Designing an Antibody Fv Against a Core-Binding Domain

The target is a core-binding (CB) domain-containing protein from Eubacteriales: MENFNIQLKSYIQFCQTQKCLDAKTICAYNIDISQFARHINCSELDDITSKHIESYIAHLHSSYKPKSAKRKIASLKAFFHYCEFKEIINKNPFDKVEIRFREPITLPKTISLQTLEIFFNYNL

The starting Fv, numbered sequentially along each chain, is: VH: EVQLQQSGAELVKPGASVKLSCTASGFEIESAIIHWVKQRPEQGLEWIGRIEVIDGDTKYDPKFQGKATITADTSSNAAYLQLSSLTSEDTAVYFCARDLFDNGYWGQGTLVTVSS VL: DIVLTQSPASLAVSLGQRATISCRASESLYDGSNNYLHWYQQKPGQPPKLLIYRASKLQSGIPTRFSGSGSRTDFTLTINPVEADDVATYYCQQSVNDLLAFGGGTKLEIK

Co-folded model of the target and the binder:
Amino acid sequence: MENFNIQLKSYIQFCQTQKCLDAKTICAYNIDISQFARHINCSELDDITSKHIESYIAHLHSSYKPKSAKRKIASLKAFFHYCEFKEIINKNPFDKVEIRFREPITLPKTISLQTLEIFFNYNL
Amino acid sequence: EVQLQQSGAELVKPGASVKLSCTASGFEIESAIIHWVKQRPEQGLEWIGRIEVIDGDTKYDPKFQGKATITADTSSNAAYLQLSSLTSEDTAVYFCARDLFDNGYWGQGTLVTVSS
Amino acid sequence: DIVLTQSPASLAVSLGQRATISCRASESLYDGSNNYLHWYQQKPGQPPKLLIYRASKLQSGIPTRFSGSGSRTDFTLTINPVEADDVATYYCQQSVNDLLAFGGGTKLEIK
């Protein structure tokens, strides 16, 4: 847990100084990554597996609306990409994780050909 | 120091609405999840709902759908609970709390009394 | 909704003795990593105060005479030894999902 907090702090500084991200984005990263850190009871970043990520994604979908869950997953993915890029971890736990967001089917004012195909297939 | 300061007691008539406030100090409310909890006199605690302030994501217990509306205002560093169509069943102390998903901080509570 | 059933509803314990409070959940509070069951103390006219989080972790500033145990559906708060300052109502609370719930409370008194 202490190593996690150290690397989170380093990532936030990296986002501020090297990527020049705005304050709201950095605030969201800090919230989302800190929530994961508290959830995941691992002392070392390298001990975090793809199964931990999959379990956490399920937790997020039971706890938050799809938009918020998507943001939190993106924050974690960005953090672990940074950790892999900086060689803080040997294996990115997202490498074997298929991420799918459930979105309600809505009919836009202009219907795409892909949407029409889905509609016809399901109503036949 | 982390604190949640709630607005003062309210005496209201049946059928009215009331809006309670919860002001954060020692932290930015935008970084928090704010919960609201009801406690009737000499009764237990009932979770009303919560808002994750950064995105405005809300969730309510089904019992409070249509009764309660939770909002927040980052410029005033405050969260709000609005209760509509008040009845005697709404007479209670209402607490705000930060982050009941893990380890929470609580406000001091606001007494709402609904009386004809 | 997950229902939390606390027992007993009230408890009278002599100073220096052990108090044990039970919380049973209608569904498992384990999400694959943690048991999301928390214990609160509430004194009259005060907000609830967190004692134990995630079943067994002691909150900062809480005396070690408070401890929590259990998993999945069956959880216990233990106060040993009981002191006069412990006269309060105790609540369990779950947060395994986004529909949080509290137990009915257990009132602790000194004999």

All structures and binding effects described here are computed predictions, not experimental findings.

1. Applied to the starting design, which is the first template, heavy-chain Arg50→His and Asp55→Ser are predicted to strongly disfavor binding. In the template, Arg50 hydrogen-bonds to the backbone of target Ser63, and Asp55 forms a salt bridge with target Arg71. The variant cannot be placed reliably on the target. Histidine may lack the reach, and serine lacks the charge, but their effects cannot be separated. The template is kept.

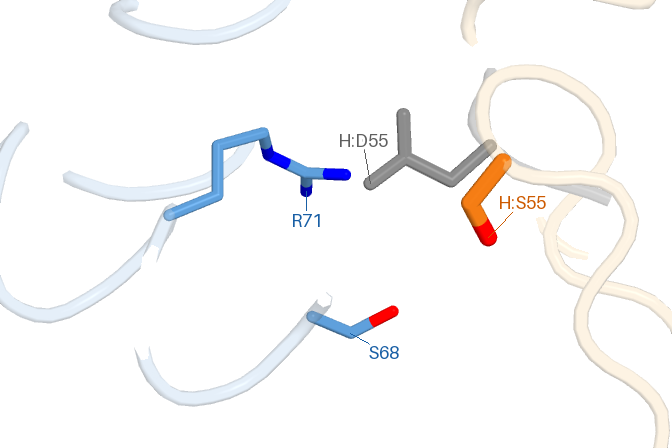
Heavy-chain Asp55→Ser, laid onto the earlier pose near target Ser68 and Arg71, with the old side chain gray, the new one orange and target residues blue. In every panel, a dashed line is a polar contact in that particular model; a bond that most other predictions lack is treated as absent in the text.

2. There is reason to expect that light-chain Tyr36→Phe and Asp98→Pro make binding much stronger. Phe36 gives up the tyrosine's hydrogen bond to target His39 but still rests against it. Pro98 extends the aspartate's contact with target Ser63 to Ser62, and heavy-chain Glu30 gains a salt bridge with target Lys24. A compact, uncharged ring may suit these serines better than a carboxylate, although neither change is tested alone. This variant becomes the template.

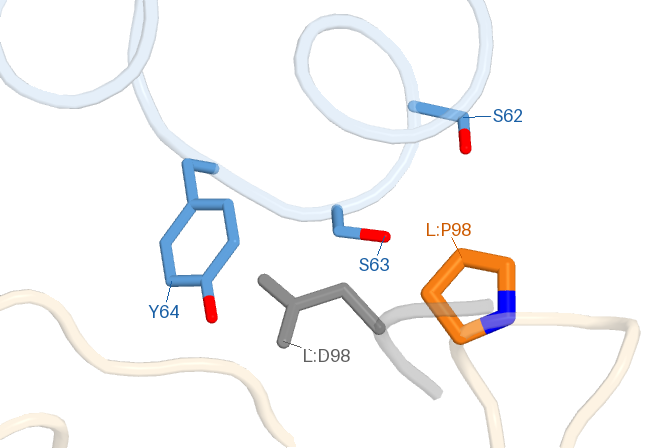
Light-chain Asp98→Pro beside target Ser62, Ser63 and Tyr64.

3. For heavy-chain Ile33→Leu and Ile54→Phe, the predicted result is a gain in affinity. Leu33, like the isoleucine, only grazes target Gln35 and Tyr64. Ile54 meets target Ala28 and Ile31 in the template, whereas Phe54 also reaches Lys24, Cys27 and Arg71. The broader ring plausibly covers more of this largely nonpolar helical patch. Both changes are carried forward.

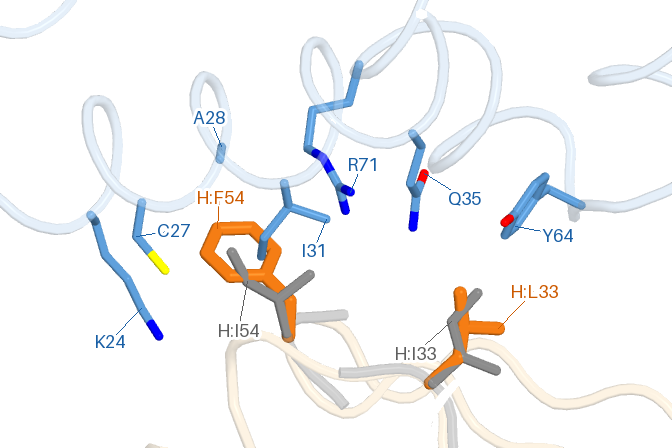
Heavy-chain Ile54→Phe and Ile33→Leu among target Lys24, Cys27, Ala28, Ile31, Gln35, Tyr64 and Arg71.

4. According to the prediction, the variant with heavy-chain Asp55→Gly and Asp57→Gly binds far worse than the template. Both aspartates, in CDR-H2, hydrogen-bond to target Ser68. Asp55 also pairs with target Arg71, while Asp57 lies against target Tyr64 and Lys65 and bonds to the latter's backbone. Glycines offer none of these side-chain interactions and may loosen the loop. No dependable binding arrangement emerges, and the template stays.

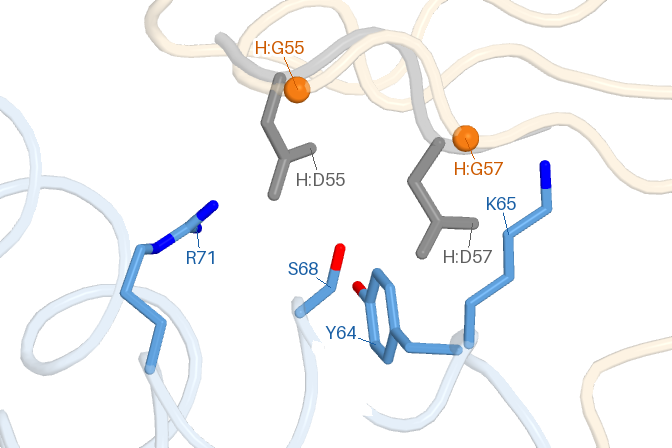
Heavy-chain Asp55→Gly and Asp57→Gly, laid onto the earlier pose near target Tyr64, Lys65, Ser68 and Arg71.

5. Against the template, heavy-chain Asp57→Asn and light-chain Pro98→Trp are predicted to leave a much poorer binder. Asparagine keeps the aspartate's size but removes its charge beside target Lys65. Tryptophan may be too bulky for the place proline occupies against target Ser62 and Ser63. The variant's position on the target is uncertain, so either explanation is conjecture. Neither change is kept.

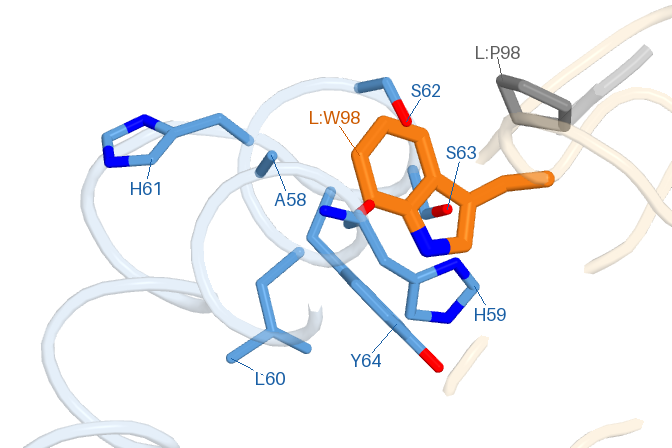
Light-chain Pro98→Trp, laid onto the earlier pose beside target Ala58 through Tyr64.

6. With light-chain Ser33→Tyr, predicted binding improves. The serine in CDR-L1 scarcely reaches target His52, whereas the tyrosine lies against it. This added ring contact apparently outweighs the loss of light-chain Arg54's contact with target Asn41 and its bond to the backbone of target His39. The change stands alone, so it can be credited with the gain, and it joins the template.

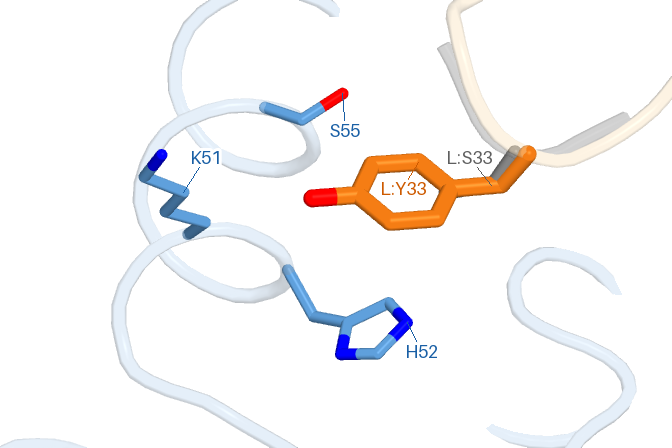
Light-chain Ser33→Tyr near target Lys51, His52 and Ser55.

7. Applied to the template, light-chain Gly32→Ser and Tyr33→Gly are roughly neutral for predicted binding. The ring contact with target His52 disappears, but both new residues bond through their backbones to target Asn41. Ser32, replacing a glycine with no lasting contact, also bonds to target Ser55, and light-chain Asp31 bonds to target His39 and Ser55. This polar network seems to compensate for the ring. The template is unchanged.

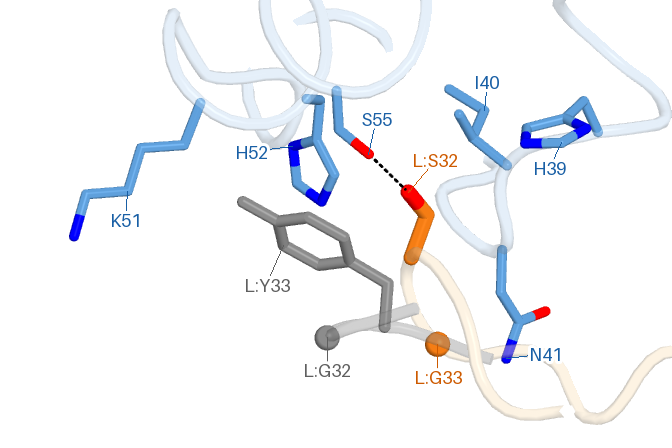
Light-chain Gly32→Ser and Tyr33→Gly near target His39, Ile40, Asn41, Lys51, His52 and Ser55.

8. Heavy-chain Phe101→Tyr is expected to make binding neither stronger nor weaker. This CDR-H3 phenylalanine has no persistent contact with the target, and tyrosine merely brushes target Arg38. Heavy-chain Asp102 gains a backbone hydrogen bond to that arginine, but the added hydroxyl finds no partner, which may explain the lack of effect. Phe101 is retained.

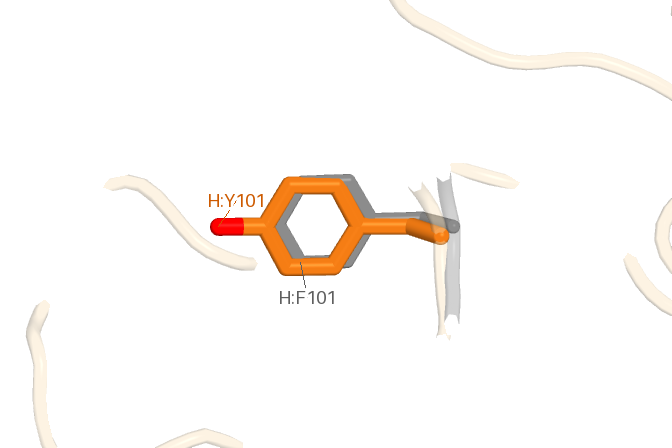
Heavy-chain Phe101→Tyr, with no target residue close enough to be drawn.

9. For heavy-chain Asp57→Tyr and light-chain Asp31→Leu, the forecast is a large loss in affinity. Tyr57 still touches target Lys65 but loses the aspartate's hydrogen bonds to the Lys65 backbone and Ser68. Leu31 meets target Ala58 in place of faint contacts with His39 and Ser55. The binder shifts, breaking the links from heavy-chain Glu30 to target Lys24 and from heavy-chain Glu52 to target Gln35. Asp57 may help hold the binder in register, although it is never changed alone. The template stays.

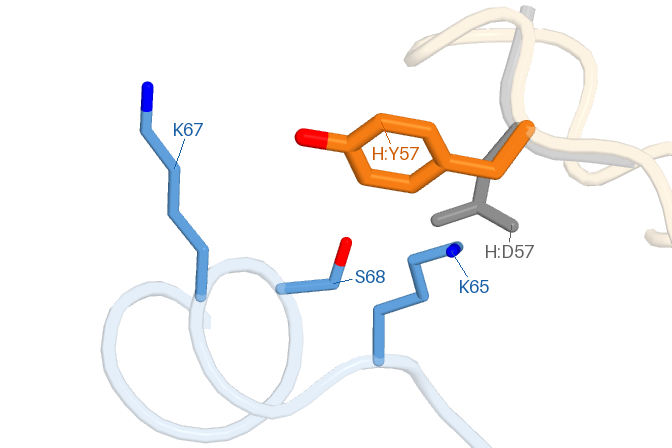
Heavy-chain Asp57→Tyr near target Lys65, Lys67 and Ser68, with the old binder laid onto the new pose.

10. According to the prediction, the variant with heavy-chain Gly104→Ala and light-chain Tyr33→Ser binds worse than the template. Position 104 makes no steady contact in either form, yet nearby heavy-chain Asp102 loses its salt bridge with target Arg38, possibly through an adjustment of the loop. Ser33 gives up most of the contact with target His52, undoing the gain of variant 6 without the Asn41 bonds of variant 7. Both changes are discarded.

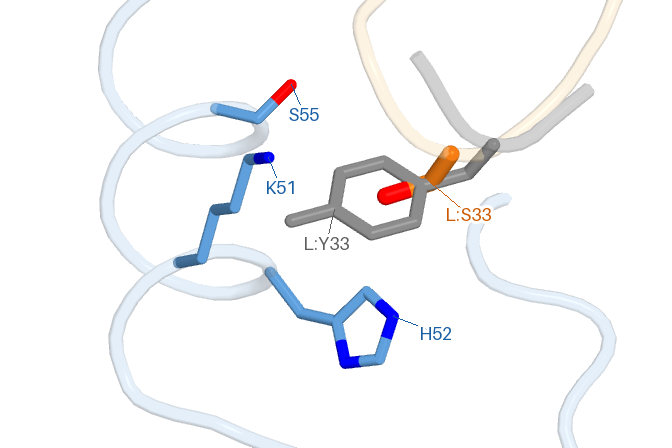
Light-chain Tyr33→Ser near target Lys51, His52 and Ser55.

11. Against the template, heavy-chain Phe54→Pro is predicted to leave a far poorer binder. Proline holds none of the ring's contacts with target Lys24, Cys27, Ala28, Ile31 and Arg71. The binder shifts, and heavy-chain Glu52 loses its bonds to target Gln35 and Arg71. This single change suggests that position 54 anchors the interface, though proline may also distort the loop. Phe54 stays.

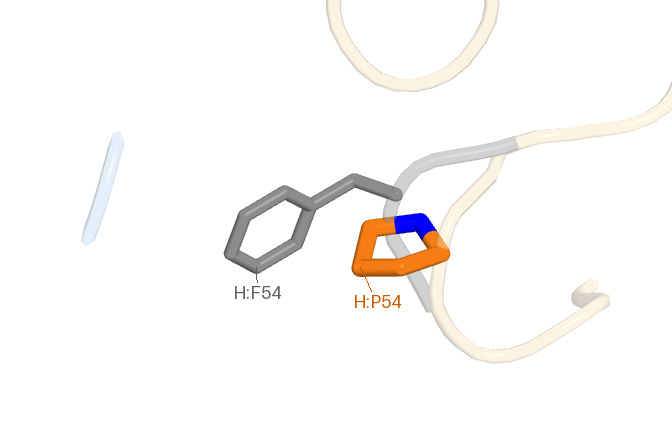
Heavy-chain Phe54→Pro, with the old binder laid onto the new pose and no target residue close enough to be drawn.

12. With heavy-chain Phe54→Ile and light-chain Phe36→Leu, predicted binding worsens. Ile54 covers the target patch from Lys24 to Ile31 but misses Arg71, and Leu36 has no stable contact with target His39. The salt bridge from heavy-chain Glu30 to target Lys24 also goes. Aromatic rings appear to span these gaps better than branched side chains, although each change's share is unknown. The template is kept.

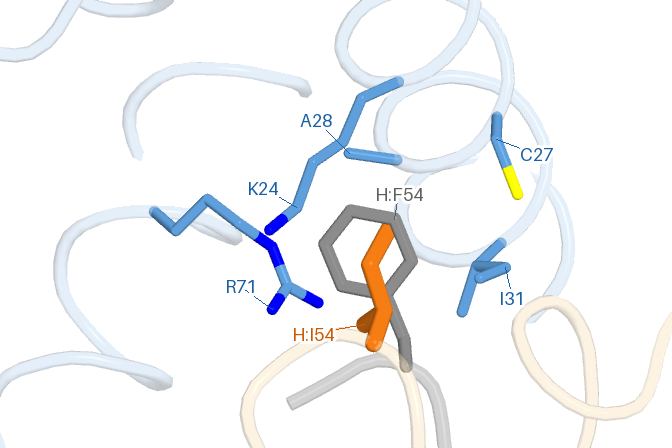
Heavy-chain Phe54→Ile against target Lys24, Cys27, Ala28, Ile31 and Arg71.

13. Applied to the template, heavy-chain Leu33→Glu and light-chain Arg54→Gln are predicted to favor binding. Where leucine only skims target Gln35 and Tyr64, Glu33 hydrogen-bonds to both. Gln54 keeps the arginine's bond to the backbone of target Arg38 and adds bonds to the His39 backbone and Asn41. Heavy-chain Asp55 trades its bond to target Ser68 for a salt bridge with Lys67. Both changes supply polar partners and make the binder less positive, which may suit this basic surface. The pair enters the template.

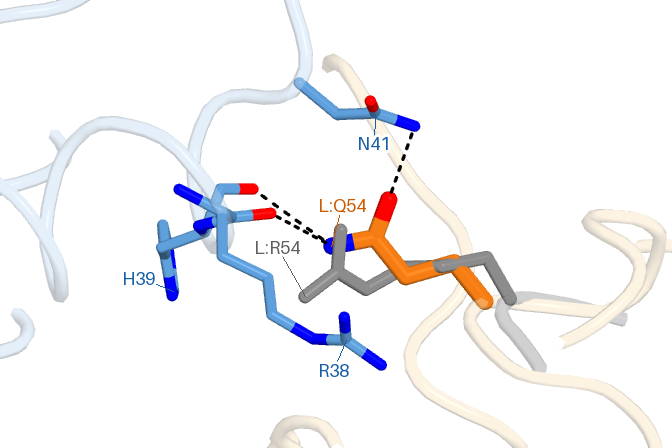
Light-chain Arg54→Gln beside target Arg38, His39 and Asn41.

14. There is reason to expect that light-chain Phe36→Thr and Tyr53→Arg make binding weaker. Thr36, like leucine earlier, fails to hold contact with target His39. At framework position 53, the tyrosine's contact with target Arg38 gives way to a hydrogen bond to its backbone, bringing like charges near each other. Heavy-chain Phe101 also loses its backbone bond to that arginine. The loss of either ring could be responsible, and neither change is kept.

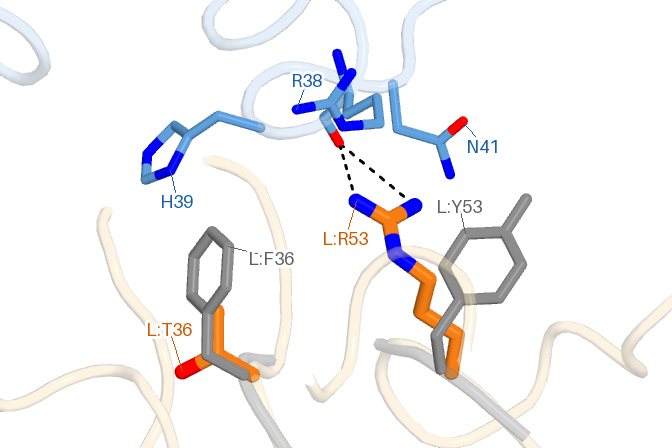
Light-chain Tyr53→Arg and Phe36→Thr near target Arg38, His39 and Asn41.

15. For heavy-chain Asp102→Arg and light-chain Asn34→His, the prediction is no real difference in affinity. Arg102 forfeits the salt bridge with target Arg38 but still touches it and bonds to it through the backbone. It also reaches target Gln35 and Tyr64, while heavy-chain Glu33 loses some of its hold on them. His34 keeps the asparagine's bond to the backbone of target Ile40 but not of His39. Gains and losses seem to cancel, and the template stays.

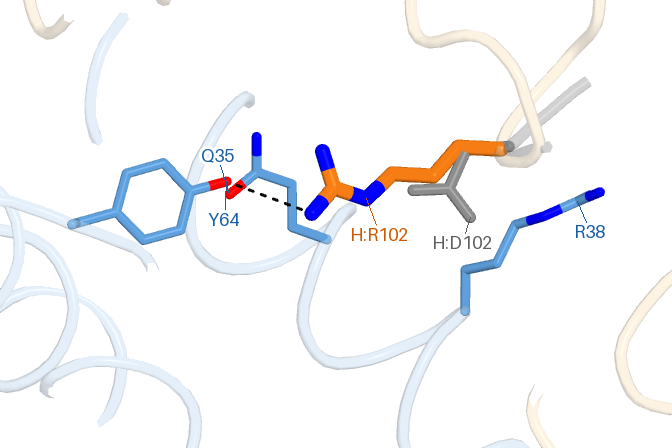
Heavy-chain Asp102→Arg near target Gln35, Arg38 and Tyr64.

16. According to the prediction, the variant with heavy-chain Glu52→Tyr and light-chain Asp31→His binds far worse than the template. Glu52 bonds to target Gln35 and forms salt bridges with Arg71 and Lys72, despite sitting near the like-charged target Asp32. Tyr52 lies against target Tyr64, Ser68 and Lys72 and hydrogen-bonds to Arg71, but cannot pair charges. His31 turns a faint contact with target Ser55 into a bond to its backbone. The lost salt bridges are the likelier cause, though this is not isolated. The template is retained.

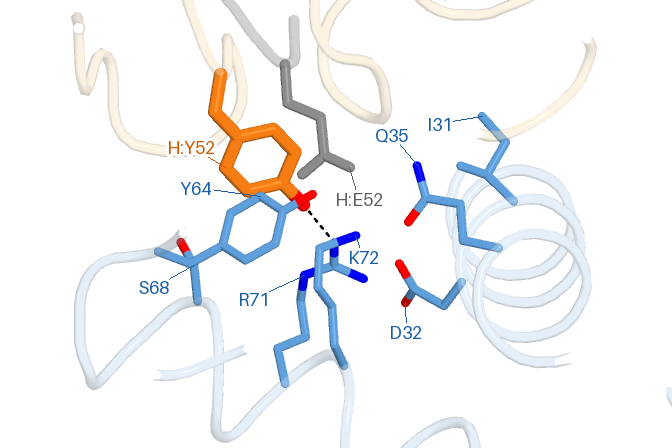
Heavy-chain Glu52→Tyr among target Ile31, Asp32, Gln35, Tyr64, Ser68, Arg71 and Lys72.

The best design overall is variant 13, which is predicted to bind far better than the start and has a confidently modelled interface. It carries heavy-chain Ile33→Glu and Ile54→Phe, with light-chain Ser33→Tyr, Tyr36→Phe, Arg54→Gln and Asp98→Pro.

Its sequence is: VH: EVQLQQSGAELVKPGASVKLSCTASGFEIESAEIHWVKQRPEQGLEWIGRIEVFDGDTKYDPKFQGKATITADTSSNAAYLQLSSLTSEDTAVYFCARDLFDNGYWGQGTLVTVSS VL: DIVLTQSPASLAVSLGQRATISCRASESLYDGYNNFLHWYQQKPGQPPKLLIYQASKLQSGIPTRFSGSGSRTDFTLTINPVEADDVATYYCQQSVNPLLAFGGGTKLEIK

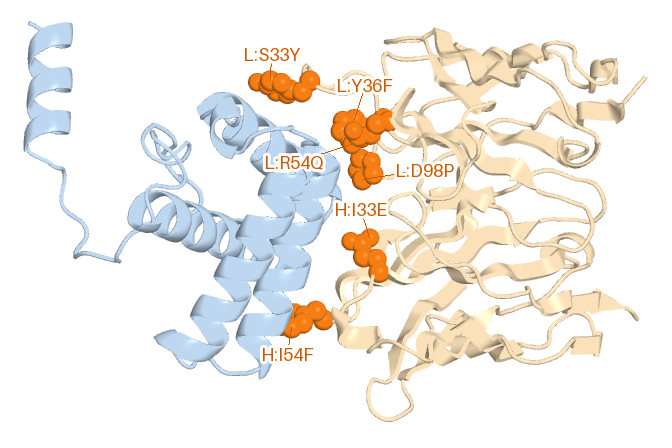
The final complex, with the target pale blue, the binder pale orange and side chains that differ from the start as orange spheres.

For this target, the predictions favor an aromatic anchor with acidic neighbors in CDR-H2. Heavy-chain Phe54 covers the target patch around Ala28 and Ile31 and reaches Arg71. Heavy-chain Glu52 and Asp55 pair with the basic group of target Lys67, Arg71 and Lys72, while Asp57 bonds to target Lys65 and Ser68. Nearby, heavy-chain Glu33 serves target Gln35 and Tyr64, and Arg50 reaches the backbone of target Ser63.

On the light chain, the predictions favor rings at position 36 against target His39 and at position 33 against target His52, although a hydrogen-bonding loop can stand in for the latter. They also support compact Pro98 against target Ser62 and Ser63, Tyr53 against target Arg38, and neutral, polar Gln54 along target Arg38 to Asn41. Heavy-chain positions 101 and 102 appear more tolerant.

The predictions argue against removing the CDR-H2 carboxylates, placing proline at heavy-chain 54, giving up the ring at light-chain 36 or adding bulk at light-chain 98. Of these, only the proline is tested alone, and the other cautions rest on paired changes.